The target was an archaeal ArnR1-like winged helix-turn-helix domain-containing protein, possibly just one domain of it. Its site was mostly helical, running from a patch of mixed charged and nonpolar residues along a hydrophobic stretch to the C-terminal tail.

Target sequence: MNRKRSCDVIISQILEVCVGGANKTKIVYQSNLNFTTVNPYLDLLSNRGLIEASEGRHVVYKTTARGLELMNSFKHHQSEISKLCDILENAFA

The starting design was a two-helix minibinder of 64 residues: MSPRRRRLRALKRALLRAVAELRGSAGREVDKTAADGLPEIARAFSRLYDQLSALYRAAERVRV

Computed backbone of the complex, before any changes:
Amino acid sequence: MNRKRSCDVIISQILEVCVGGANKTKIVYQSNLNFTTVNPYLDLLSNRGLIEASEGRHVVYKTTARGLELMNSFKHHQSEISKLCDILENAFA
Amino acid sequence: MSPRRRRLRALKRALLRAVAELRGSAGREVDKTAADGLPEIARAFSRLYDQLSALYRAAERVRV
């Protein structure tokens, strides 16, 4: 049974897929979306400057420096929270 | 007071400081991303801020 992902989880996944550049098909497949639901996310991320689209025969989306910075900051905070939770749960025995 | 109890009290103080500092950092990311017109990202950091507030309260309740 699949649980619905939050918007920020989906955004983070798309940013990660696009680090080296990705067409829409790769984004849909690797982020477990569909072609209808992916478009609003690509529009949002592009309009916010977190990915950029290359022009050409087909569009390639690449995570910008700003997008990478935010993705890494978010991951860092999540990782540090996990470490602090571990200390609380395990060190006071 | 025993040496172990002294170490655990020091650890509790360090934990509370670390949680508060990370919470402050998350709060600054909320403000920065909201100011940059990134409300979806600001909400994500706001959830992390809330998790850290809960963690702070839990750490406060530890008895040493």

All structures and effects on binding were computed from a model's assessment of the interface, and none was measured.

The first mutant, A26S with I41F, was predicted to leave binding about the same, so the start remained the incumbent, the best design so far. On the binder's second helix, Phe41 kept isoleucine's contact with target Ile11 and added Leu70 and Phe74, without evident benefit. Ser26, on the first helix, only grazed target His77, as alanine had.

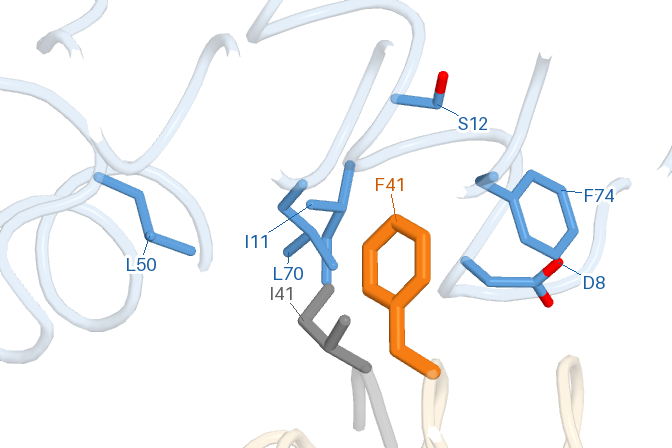
I41F is shown with the old side chain gray, the new one orange, and target residues including Ile11, Leu70 and Phe74 blue. Here and below, any dashes link polar atoms that lie close in one sampled model; the description keeps to bonds found in a majority of the models.

K12T with A59V was expected to reduce affinity and was dropped. Binder Val59 rested against target Leu88 more fully than alanine had, but Thr12 scarcely reached target Phe92, where lysine had packed. Binder Leu11 also lost Phe92, and Leu15 and Val19 lost target Leu84, suggesting a loosened first helix.

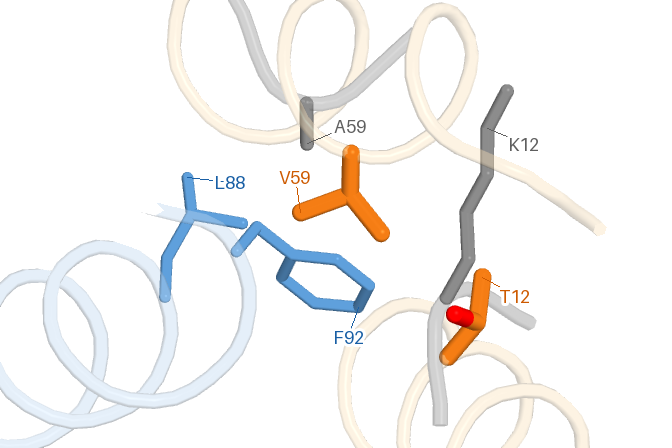
K12T and A59V appear with target Leu88 and Phe92.

For L8Y with K32R, the predicted effect was neutral, and neither was kept. Binder Tyr8 lay against target Phe92 as leucine had. Arg32 exchanged lysine's like-charge approach to target Arg66 for a salt bridge with target Glu69, an attractive pairing that brought no net gain.

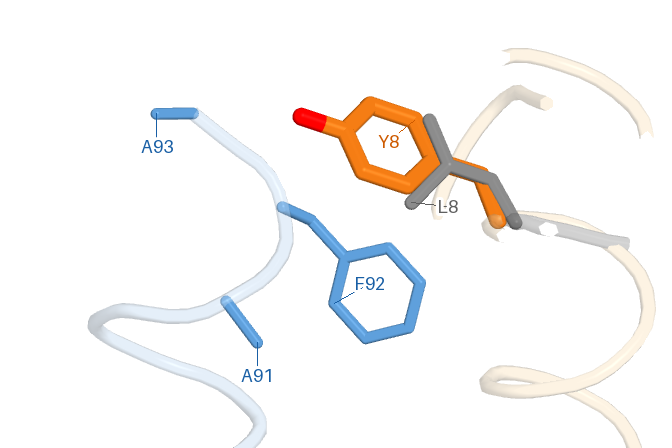
L8Y is shown beside target Ala91, Phe92 and Ala93.

P39D with F45L was predicted to impair binding severely. In the incumbent, binder Phe45 had lain against target Ser73, Phe74 and His77, while Pro39 had skimmed target Arg48. The mutant could not be placed reliably, leaving the cause unresolved.

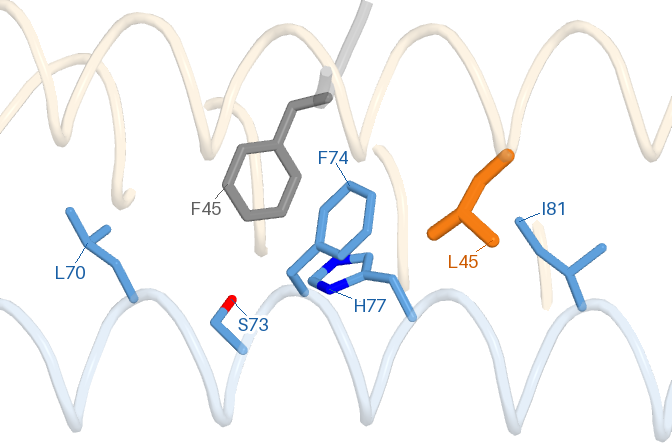
F45L is overlaid on the earlier pose near target Ser73, Phe74 and His77.

D36E with R47N was expected to enhance affinity and became the incumbent. Binder Glu36, ending the first helix, preserved the salt bridge to target Arg66, whereas Asn47 gave up arginine's bridge to target Asp8 and found no steady partner. The longer glutamate may have met Arg66 more comfortably, but neither replacement was tested alone.

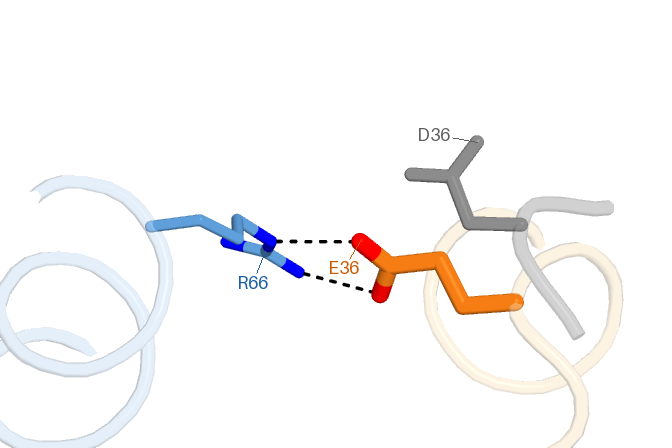
D36E is shown with target Arg66.

Pairing F45V with L48V made little difference to predicted affinity, and the incumbent stayed. Binder Val45 retained target Phe74 but lost Leu70, Ser73 and His77. Position 48 traded target Phe74, Gln78 and Ile81 for Asp8. Large side chains were apparently dispensable here, so loss of the ring alone seemed unlikely to explain the F45L mutant.

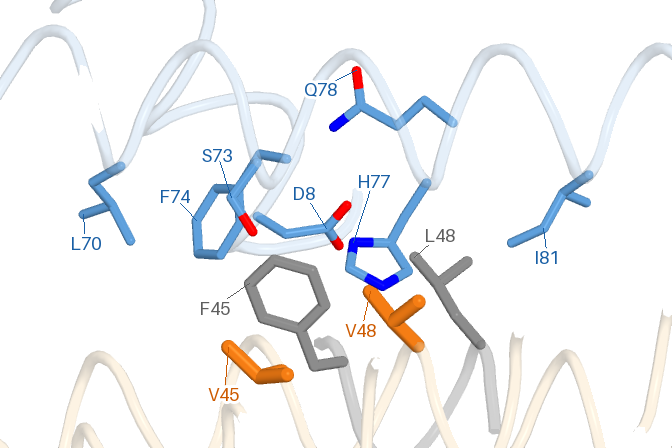
F45V and L48V appear among target Asp8, Phe74, His77, Gln78 and Ile81.

The predicted effect of A26R with E36L was strongly negative. Binder Ala26 had made a backbone hydrogen bond to target His77, and Glu36 had paired with target Arg66. Leucine could not form that salt bridge and arginine may have crowded His77, though without a reliable pose both explanations remained tentative.

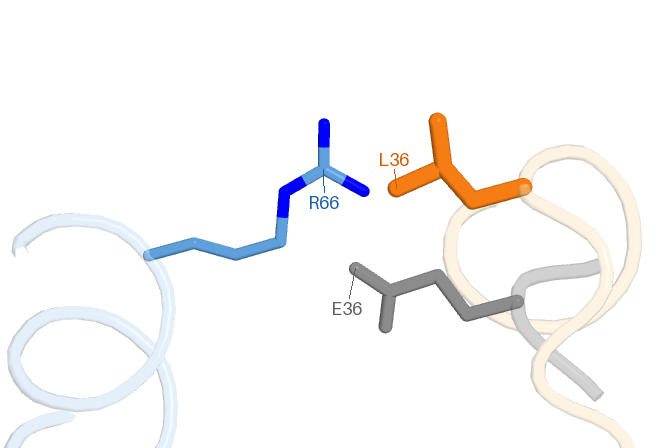
E36L is drawn alongside target Arg66.

A44F with V62F was predicted to destabilize the complex greatly. Binder position 44 still met target Asp8 and Phe74, and position 62, in the binder's tail, still met target Phe92. However, binder Leu8, Leu11 and Lys12 all lost Phe92, suggesting that added bulk at either position displaced the first helix from the target's tail.

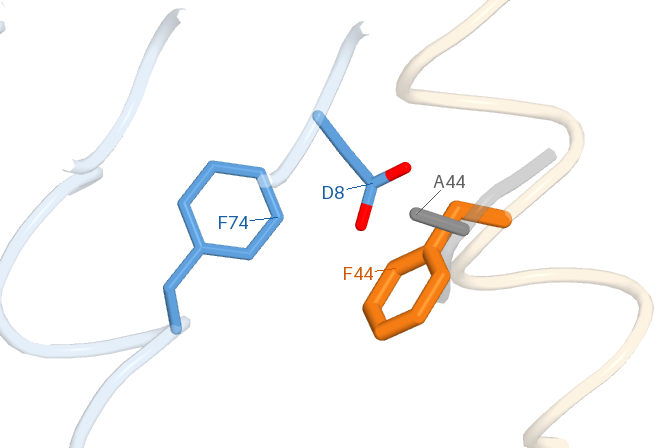
A44F is shown with target Asp8 and Phe74.

L11M alone left predicted binding essentially unchanged and was not retained. On the binder's first helix, methionine offered target Phe92 much the same nonpolar contact as leucine.

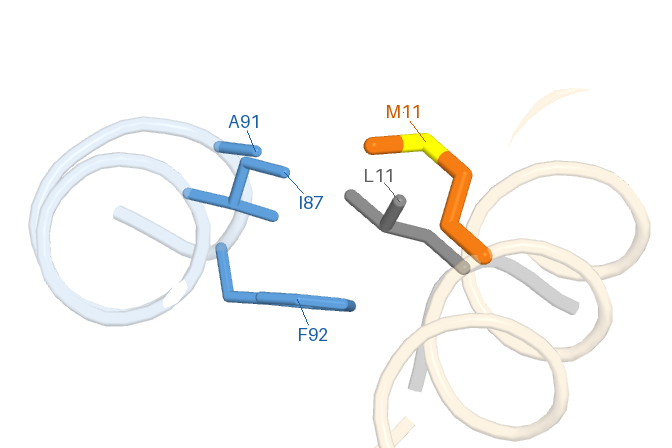
L11M appears near target Ile87, Ala91 and Phe92.

Combining L11M with L22S also had a neutral predicted effect, leaving the incumbent in place. Binder Met11 again touched target Phe92. Leu22 had nestled against target His77, Glu80 and Ile81, whereas serine only brushed His77, Glu80 and Leu84. That packing may have mattered little, or shifted contacts along the second helix may have compensated.

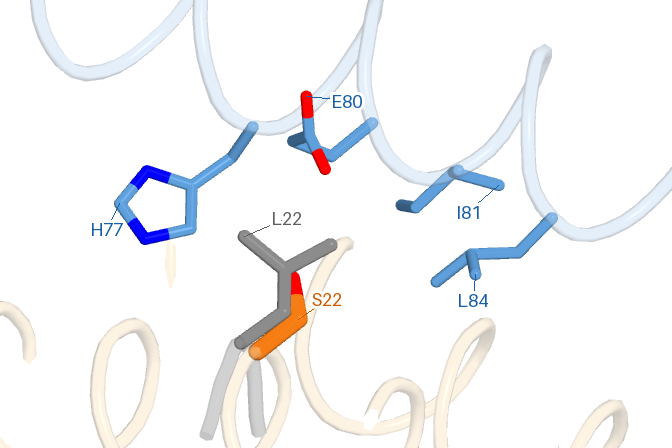
L22S is shown among target His77, Glu80, Ile81 and Leu84.

The single replacement A26Y was expected to reduce affinity sharply. Where alanine had offered a backbone hydrogen bond to target His77, tyrosine bonded to that residue's backbone and pressed against His77 and Ile81. Meanwhile, binder Leu22 lost Ile81, and binder Ser25 and Glu29 lost their hydrogen bonds to target His77 and Ser73. The ring probably made room for itself at its neighbours' expense.

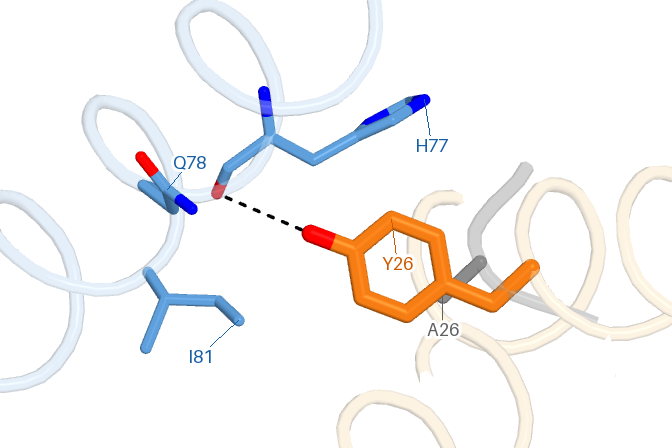
A26Y is drawn with target His77, Gln78 and Ile81.

A44G with L48S was predicted to stabilize the complex, and both replacements were carried forward. Binder Gly44 gave up alanine's packing against target Asp8 and Phe74, keeping only a faint touch on Asp8. Ser48 replaced leucine's contacts with target Phe74, Gln78 and Ile81 by a hydrogen bond to Gln78. Smaller residues and a polar partner for the glutamine may have seated the second helix better, though their contributions were not separated.

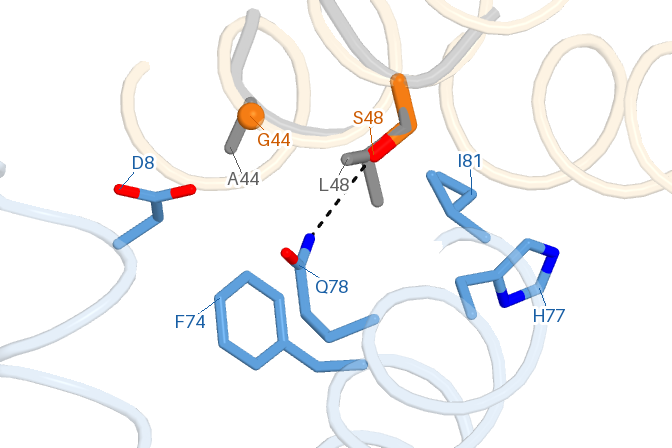
A44G and L48S appear with target Asp8, Phe74, Gln78 and Ile81.

For F45R with L52Q, the predicted effect was heavily negative. Binder Phe45 had covered target Leu70, Ser73, Phe74 and His77, and Leu52 had rested on target Ile81. No dependable pose emerged, but burying charged and polar groups against this partly hydrophobic surface was a plausible cost.

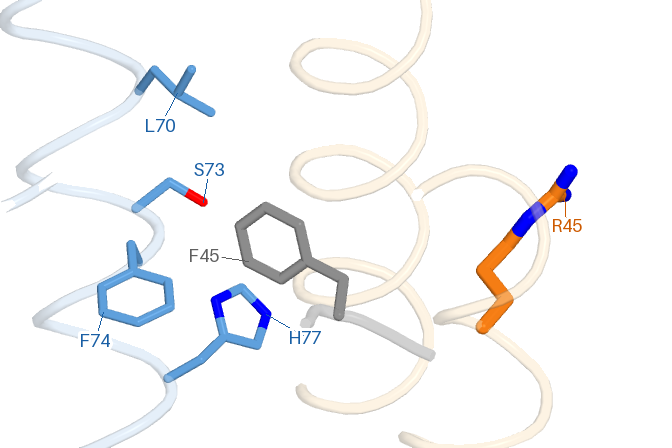
F45R is overlaid on the earlier pose beside target Leu70, Ser73, Phe74 and His77.

L22E with V64S was predicted to impair binding. Binder Glu22 gained hydrogen bonds to target His76 and His77, but lost leucine's contact with Ile81 and brought a negative charge beside target Glu80. At the binder's end, Ser64 lost valine's hold on target Phe92. Charge repulsion, lost nonpolar contact or both could have outweighed the new bonds.

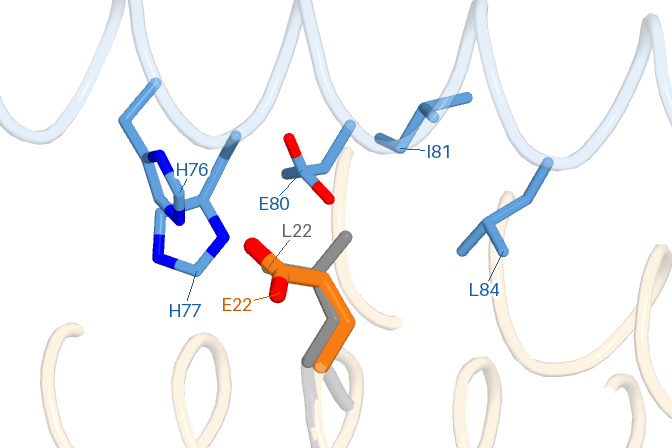
L22E is shown near target His76, His77, Glu80 and Ile81.

I41M was predicted to improve binding and became the incumbent. Binder Ile41 had touched target Ile11 and Leu70, and methionine extended this to Asp8 and Phe74, while binder Leu38 gained target Leu44. Phenylalanine had reached similar residues without benefit in an earlier background, so methionine's flexibility may have mattered more than reach alone.

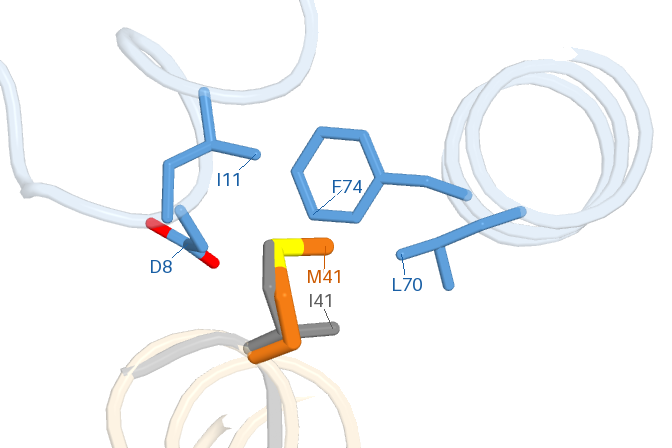
I41M appears among target Asp8, Ile11, Leu70 and Phe74.

K12E with G44Y was expected to reduce affinity greatly and was set aside. Unlike glycine, binder Tyr44 lay across target Asp8, Phe74, His77 and Gln78, and hydrogen-bonded to the Gln78 backbone. Yet binder positions 11 and 12 lost target Phe92, Leu15 lost target Leu84, and Leu22 lost target Ile81. As with A44F, a ring may have levered the first helix away, although K12E could also have contributed.

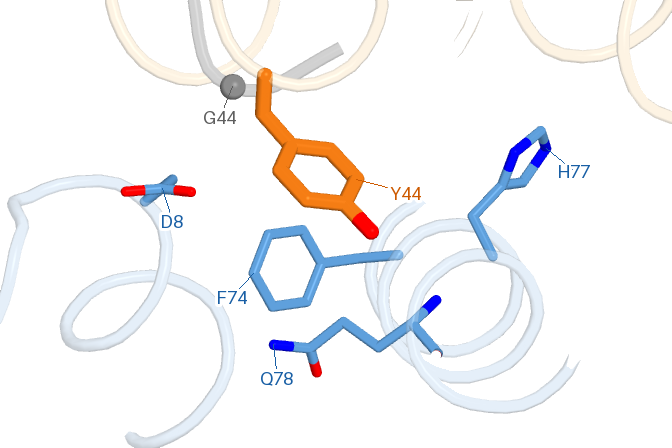
G44Y is shown with target Asp8, Phe74, His77 and Gln78.

The best design overall carried D36E, I41M, A44G, R47N and L48S, and was predicted to bind far better than the start, with a confidently modelled interface.

Final sequence: MSPRRRRLRALKRALLRAVAELRGSAGREVDKTAAEGLPEMARGFSNSYDQLSALYRAAERVRV

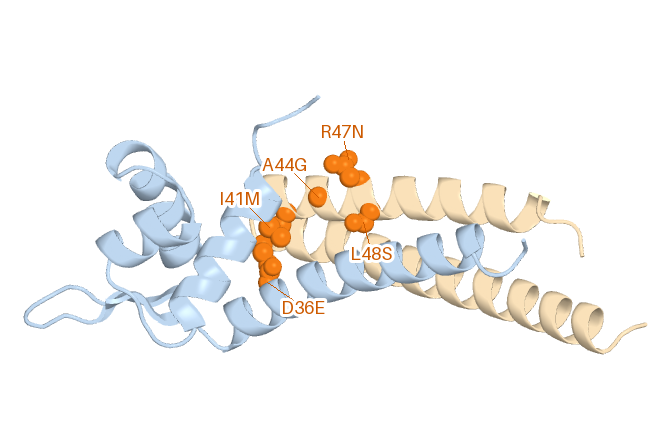
The final complex shows the target in pale blue and the binder in pale orange, with side chains that differ from the start as orange spheres.

The predictions favored a binder with nonpolar contacts spread along both helices. Binder Leu8, Leu11, Val62, Val64 and the long side chain of Lys12 gathered around target Phe92, while binder Leu15, Val19, Leu52 and Leu55 covered the target's stretch from Ile81 to Leu88. Near target Phe74, they favored a flexible methionine at binder position 41, the only gain isolated to one replacement, and a hydrophobic residue at 45. The preferred polar pairings joined binder Glu36 to target Arg66 and binder Ser48 to target Gln78, with binder Ser25 and Glu29 keeping their hydrogen bonds.

Small residues were favored at binder positions 26 and 44, where aromatic rings came with lost contacts elsewhere. With less certainty, because the replacements came in pairs, the predictions also argued against acids at 12, 22 or 39, a nonpolar residue at 36, charged or polar residues at 45 and 52, and thinning the cluster around target Phe92.